User: The target is dinitrogenase iron-molybdenum cofactor biosynthesis protein.

Target sequence: MIAIPLSKEDSTVISDLYGNAPYFALLDLSSGYFNVKENIGCGNGLETAKCVEELGAKSTIFYHMGEGVFNHLNENKVKVYSAAKTYLTIEDIYRNILNKSCKVVTKENCESLLDSGTTSCSCECDKN

Starting minibinder sequence: QSLEEELEELIEEFREMQEKIIEESKEKQYFIPAEIILEAEDLEIVLEEAEELAKDESLSEDRRELARIVVKMVRVQMKIRAQ

Backbone model:
Amino acid sequence: MIAIPLSKEDSTVISDLYGNAPYFALLDLSSGYFNVKENIGCGNGLETAKCVEELGAKSTIFYHMGEGVFNHLNENKVKVYSAAKTYLTIEDIYRNILNKSCKVVTKENCESLLDSGTTSCSCECDKN
Amino acid sequence: QSLEEELEELIEEFREMQEKIIEESKEKQYFIPAEIILEAEDLEIVLEEAEELAKDESLSEDRRELARIVVKMVRVQMKIRAQ
């Protein structure tokens, strides 16, 4: 199951924002089934990561993500894909994952794929 | 009967089961079109996950049946690609 951030409950296009996305589509790659759930952590990157984990997602995808959010997801064994483009639909994401066209974010490549501008606030607790 | 005819019958079964699940659910349910599943370059990923879901007793019988239909569709598509 992959969590895909959405700006609206009825959107089929990935949100540019992750921690400020009010919804997630939870897509099952084996059947193409998905449903839409609220992001109870909306407005906070770390709480969003916890929300994604509590929804049972084994993977997620982003266009913009901070390093602190990535570190939390990665430590909890959630695979993180980079969307590389805006305006991808849920169908585009499905195709790209099944065709291995999405980059997997790792600790080795994360600096080139993540937004540095969101790390200082969301990582403040981790710096201690 | 040809593999293509078998696939078309399975695609119709898949759509019928999806419609049943959607109508019986009180929550919004969505499905990606069967054509998108069948266009995947790596059908083995879909097959492995569908085989696991088909035997997952935490799912409803209709969701397990949907997974069984996906297993059949993907296997027929693999045979078509191997020709």

Advisor: All structures and binding effects here are computational predictions, not measurements.

User: The first round makes binder swaps V46W and R63L. V46, in helix 3, rests on target S30 and L98; R63, in helix 4, forms a salt bridge with target D28 and touches Y33. Does the pair compromise binding?

Advisor: Yes, it is predicted to, so the starting design remains the baseline. The binder cannot be placed reliably, leaving its new contacts unknown. Tryptophan may be too bulky, and leucine cannot form a salt bridge, but their effects are inseparable here.

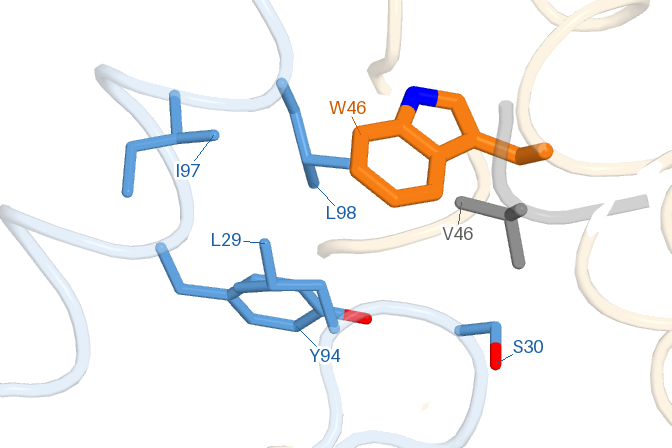
V46W, with the old side chain gray, the new one orange, and target L29, S30, Y94, I97 and L98 blue. The close-ups each come from a single predicted structure, whose polar contacts are dashed; the text goes by what most predictions agree on, which may be fewer bonds.

User: Binder L53, in helix 3, only grazes target D28 and S30. In which direction does L53N push binding?

Advisor: Sharply upward in the prediction, so L53N enters the baseline. N53 hydrogen-bonds to target D28, and a small amide probably suits this polar patch better than a hydrocarbon. Elsewhere, binder I45 gains target L29, while the binder's I32, I37 and D42 lose, respectively, contact with target E91, contact with Y94 and a salt bridge to K100.

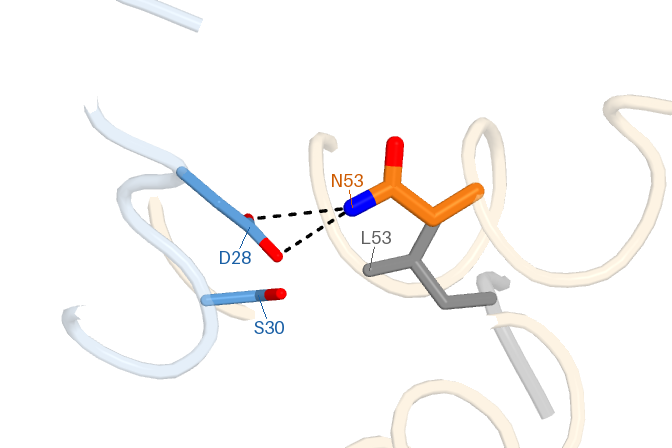
L53N beside target D28 and S30.

User: Binder loop residue E41 touches target N99, and its backbone hydrogen-bonds to L98 and N99. Characterise the binding outcome of E41G.

Advisor: Impaired binding is predicted, so E41 stays. Glycine keeps both backbone bonds but loses the packing against N99, and binder Y30 leaves target E91. Removing the side chain may also make the loop too flexible.

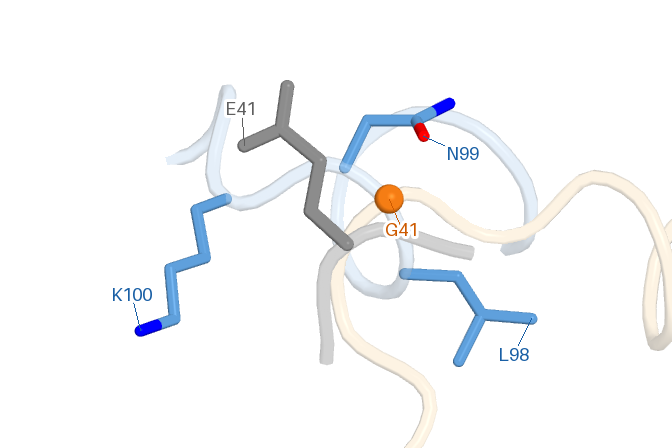
E41G near target L98, N99 and K100.

User: In this baseline, binder R63 simply lies against target Y33. If the binder carried R63Q, would binding get stronger?

Advisor: No, it would be expected to weaken, so R63 is kept. Glutamine hardly reaches Y33. Arginine's length and flat, charged tip probably make it a better partner for the aromatic ring.

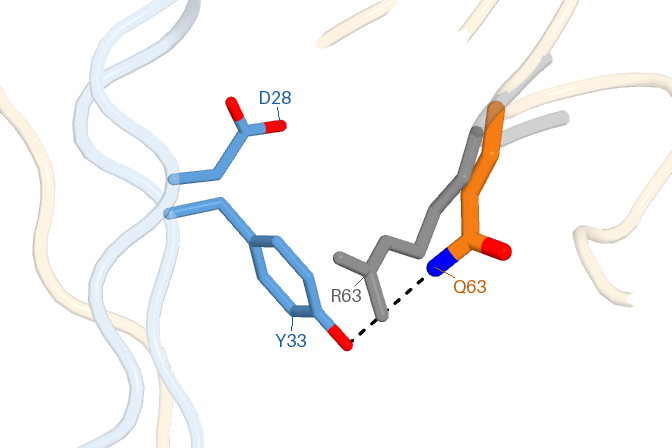
R63Q with target D28 and Y33.

User: Next come two binder loop swaps, K28H and D42V. K28 touches target D10 and F34 and hydrogen-bonds to the D10 backbone; D42 touches target K100 and shares a backbone hydrogen bond with L98. Does binding survive intact?

Advisor: No, modelled binding weakens, and both are dropped. H28 loses D10 and only skims target F34, N35 and V36, whereas V42 preserves the old contacts. Binder I36 and I37 gain target E91 and Y94 respectively, but I45 loses target L29. The missing lysine hydrogen bond is a plausible cause, though valine may contribute.

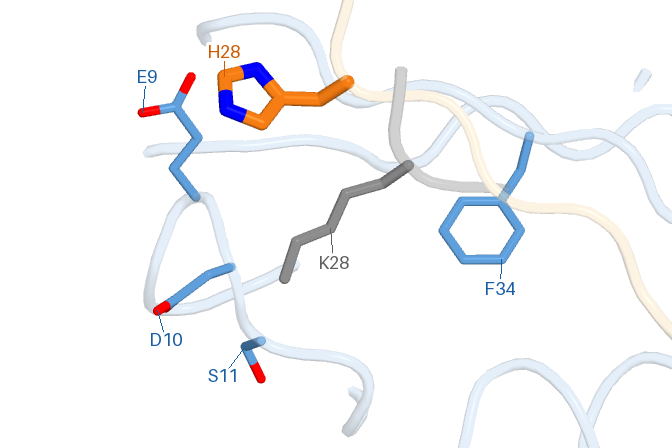
K28H near target E9, D10, S11 and F34.

User: Binder Q18, in helix 1, hydrogen-bonds to the target's S31 backbone, and V70, in helix 4, touches target S30. What is your best estimate: does Q18R with V70T strengthen, weaken or preserve binding?

Advisor: It strengthens it, by this computed estimate, and both join the baseline. R18 has no lasting target contact, while T70 still touches S30 and adds a hydrogen bond to its backbone. Binder Y30 gains a backbone bond with target F34, and I32 and I36 replace Y30 against target E91; binder E27 loses its bond to target N35. Threonine plausibly helps by adding a hydroxyl within valine's shape, but neither swap is tested alone.

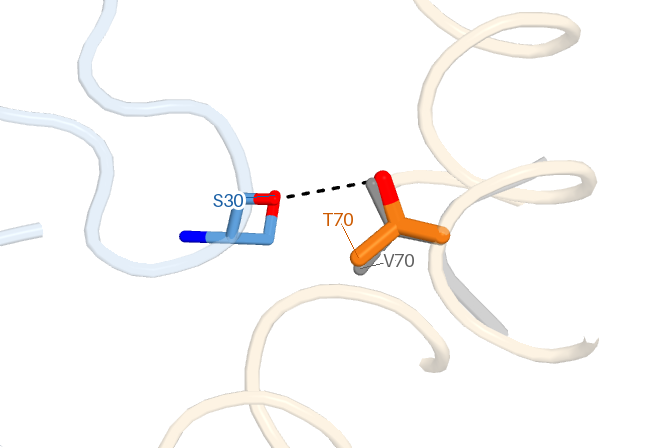
V70T beside target S30.

User: Binder E41 still touches target N99, with backbone bonds to L98 and N99. Does E41W compromise binding relative to the baseline?

Advisor: Yes, predicted binding suffers, so the swap is discarded. Tryptophan keeps those interactions and also reaches target K100, so the contacts do not explain the loss. Glutamate may simply suit a loop near lysine better than either uncharged replacement.

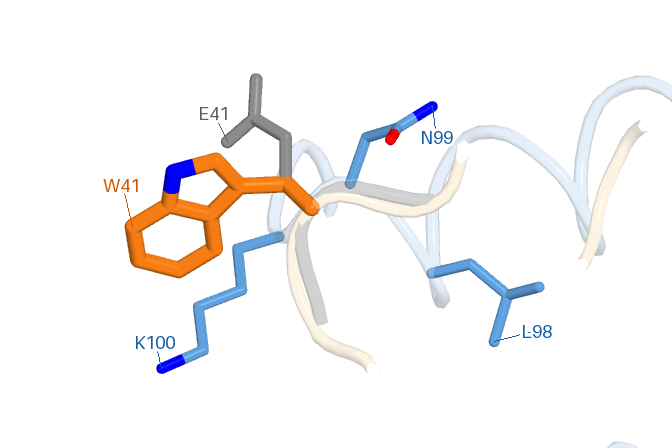
E41W alongside target L98, N99 and K100.

User: This round pairs E49L and N53L in binder helix 3. E49 hydrogen-bonds to the backbones of target M1 and L29 and lies against D28, L29 and S30, despite sharing D28's charge. N53 now bonds to target D28 and S30. Which way does the pair push binding?

Advisor: Steeply downward, as computed, and the baseline holds. No dependable bound arrangement emerges. Leucine side chains cannot hydrogen-bond, so the pair probably dismantles a polar anchor, outweighing any relief from charge repulsion.

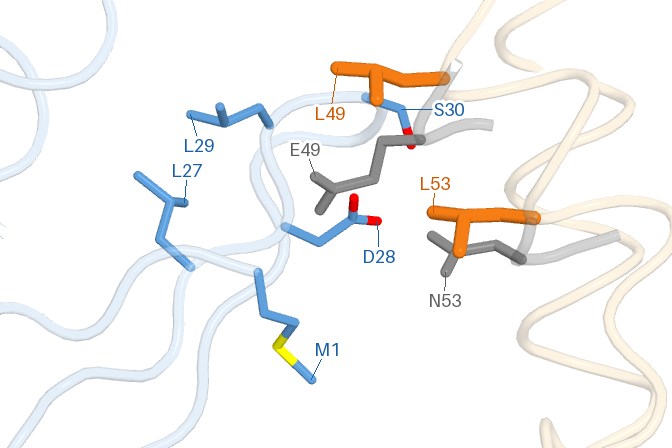
E49L and N53L with target M1, L27, D28, L29 and S30.

User: Binder F14, in helix 1, and I37, in helix 2, both touch target S31. Characterise the outcome of F14Q with I37S.

Advisor: Severely impaired binding is predicted, and neither is kept. Q14 makes no stable contact, and S37 only brushes target S30, Y94 and L98. Binder I45 gains target L98, but T70 loses its bond to target S30. Two polar replacements likely remove hydrophobic support around this target loop, although each one's share is unclear.

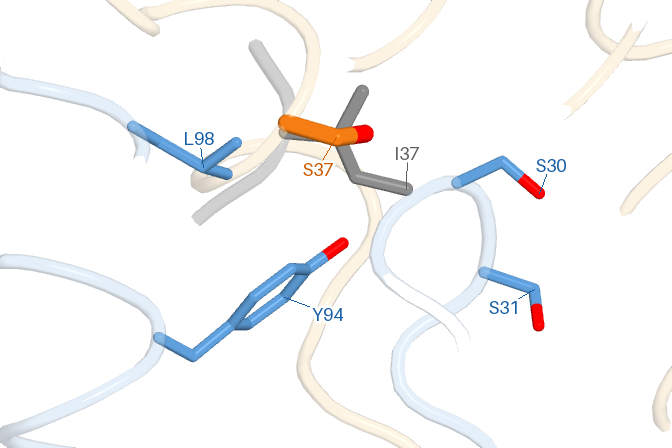
I37S among target S30, S31, Y94 and L98.

User: Binder loop residue P33 scarcely meets target E91, while R63 now bridges to target D28 and touches Y33. With P33Q and R63L, would binding get stronger?

Advisor: No, it is expected to weaken greatly, so both are rejected. Neither new residue holds a target contact. Binder F14 and I37 also lose target S31, and I36 loses target E91. Losing arginine's interactions could be responsible, as could losing the stiffness proline gives the loop.

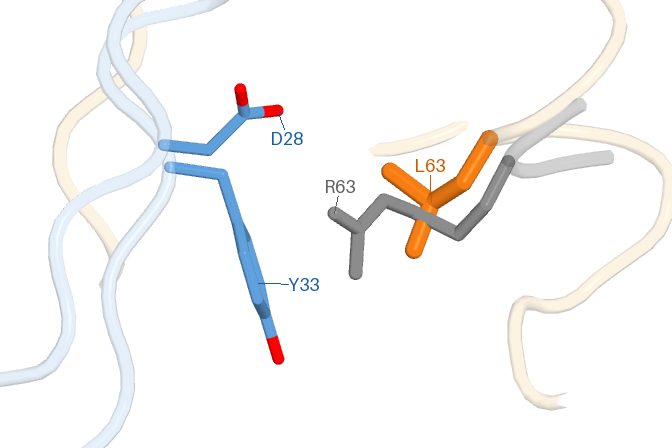
R63L near target D28 and Y33.

User: Binder I37 touches target S31, and D42 has its backbone bond to target L98 and contact with K100. Does binding survive I37P with D42T intact?

Advisor: No, it weakens dramatically in the model, leaving the baseline unchanged. Both new residues touch L98, but their old contacts vanish, and binder I36 loses target E91, Y94 and R95. Proline may distort helix 2, while threonine may reshape the following loop.

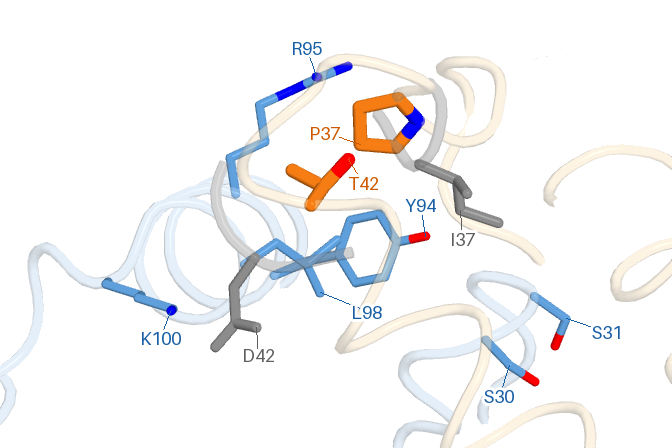
I37P and D42T with target S30, S31, Y94, R95, L98 and K100.

User: Binder V46 sits against target S30 and L98. By your estimate, does V46I strengthen, weaken or preserve binding?

Advisor: It weakens it, according to the prediction, so valine stays. Isoleucine touches the same residues, but binder Q29 loses its hydrogen bond to target Y33. The local contacts offer no explanation; perhaps the extra carbon shifts the binder at a snug site.

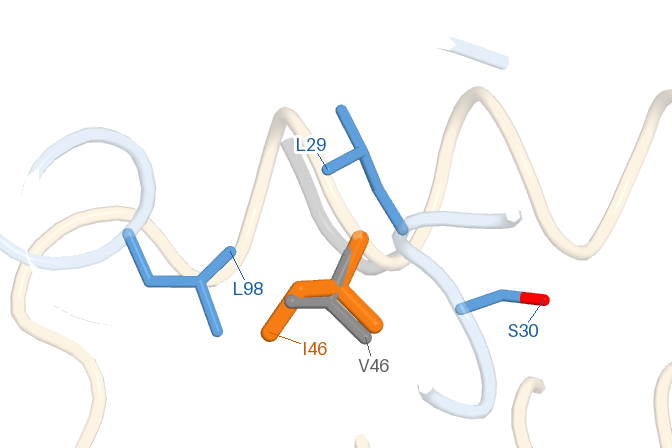
V46I beside target L29, S30 and L98.

User: Binder E49 bonds to the target's M1 and L29 backbones and touches L29, S30 and the like-charged D28. Does E49F compromise binding?

Advisor: Yes, heavily, by the computation, and E49 remains. Phenylalanine retains only contact with L29. Binder E41 loses its backbone bond to target L98, and I45 loses target L29. Salt bridges form from binder E27 and D42 to target K37 and K100, and binder I37 gains target Y94, without compensating. Glutamate's hydrogen bonds apparently matter more than its repulsion from D28.

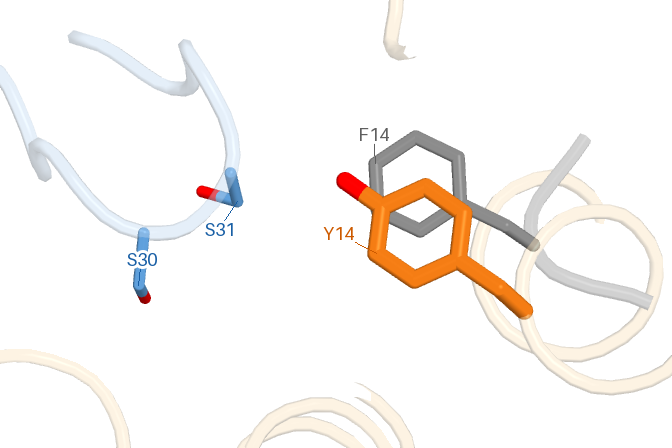
F14Y beside target S30 and S31.

User: In order, F14Y comes before that E49F round, on the same baseline. Binder F14 rests on target S31. In which direction does F14Y push binding?

Advisor: Downward, as predicted, so F14 stays. Tyrosine only skims target S30 and S31, and binder T70 loses both its hydrogen bond and its packing at S30. As with glutamine, added polarity here may unsettle the fit around the target loop. The predicted loss is smaller than that for E49F, which follows it.

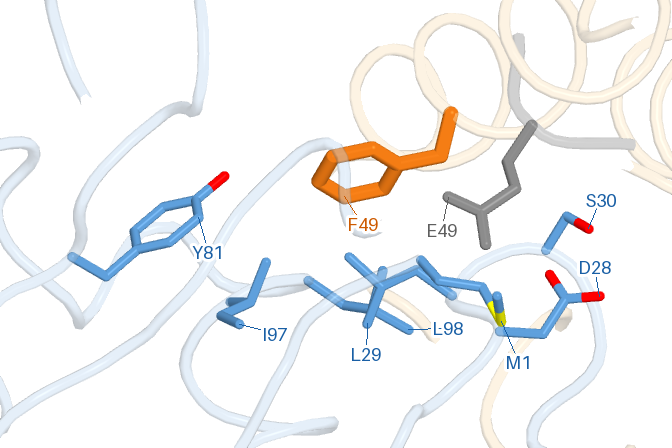
E49F with target M1, D28, L29, S30, Y81, I97 and L98.

User: Binder loop residue A40 touches target L98, and V46 touches target S30 and L98. Characterise the outcome of A40L with V46N.

Advisor: Greatly impaired binding is computed, and neither carries forward. The binder has no trustworthy placement. Leucine may crowd L98, while asparagine brings a polar group to that hydrophobic side chain; either could be responsible.

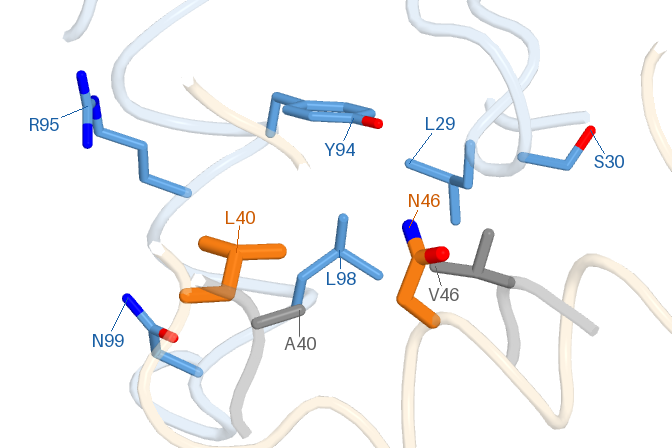
V46N and A40L near target L29, S30, Y94, R95, L98 and N99.

User: In binder helix 2, I36 lies against target E91, Y94 and R95, and I37 against target S31. With I36M and I37L, would binding get stronger?

Advisor: No, it is predicted to weaken instead, so both isoleucines stay. M36 keeps the same partners, L37 moves to target S30 and Y94, and binder V46 loses target L98. Both swaps remain hydrophobic, suggesting that shape matters too.

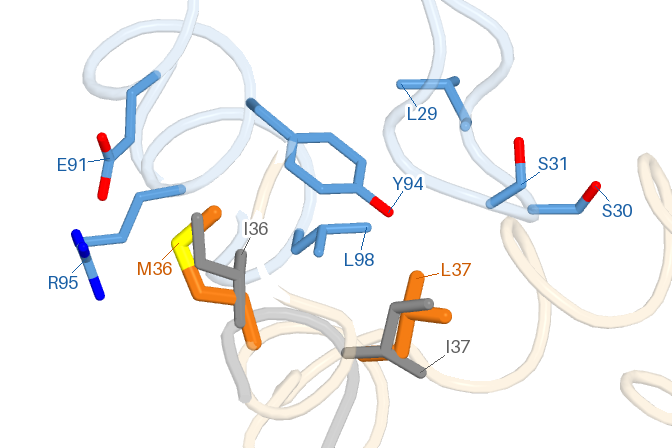
I36M and I37L among target S30, S31, E91, Y94, R95 and L98.

User: Binder loop residue Q29 touches and hydrogen-bonds to target Y33; D42 touches target K100 and has its backbone bond with L98. Does binding survive Q29H with D42E intact?

Advisor: No, modelled binding falls steeply, and both are dropped. H29 touches Y33 and E42 touches L98, each without the hydrogen bond. Binder I36 loses target E91, Y94 and R95, although binder I21, E27 and I45 gain target Y33, K37 and L98 respectively. The round containing D42T shows similar losses, hinting that position 42 helps seat helix 2, but no round isolates it.

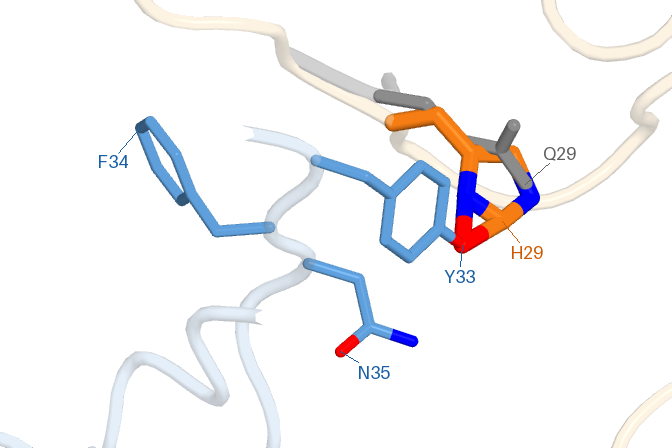
Q29H beside target Y33, F34 and N35.

User: Which design is best overall?

Advisor: The one carrying Q18R, L53N and V70T. It is predicted to bind far better than the start, with a confidently modelled interface.

Final sequence: QSLEEELEELIEEFREMREKIIEESKEKQYFIPAEIILEAEDLEIVLEEAEENAKDESLSEDRRELARITVKMVRVQMKIRAQ

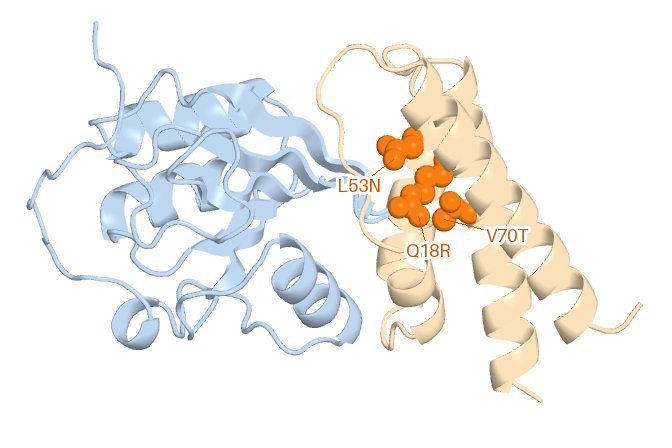
The final complex, with the target pale blue, the binder pale orange and the side chains changed from the start as orange spheres.

User: What does this target want from a binder?

Advisor: The predictions favor hydrogen-bonding partners around target D28 to S30: glutamate at binder position 49, asparagine at 53 and probably threonine at 70, with R63 reaching target D28 and Y33. Hydrophobic binder F14 and I37 cover target S31. Binder Q29 to I32 run along target G32 to F34, using backbone bonds and packing.

Against the target helix bearing Y94 and L98, they favor closely fitting nonpolar side chains at binder I36, A40 and V46, alongside backbone bonds from E41 and D42 and a salt bridge from E39 to target R95.

They disfavor hydrophobic replacements at binder 49 and 53, extra bulk at 46, added polarity at 14, shorter neutral residues at 63, and glycine or tryptophan at 41. Changes at 37 and 42 also look risky, though that evidence comes only from paired swaps.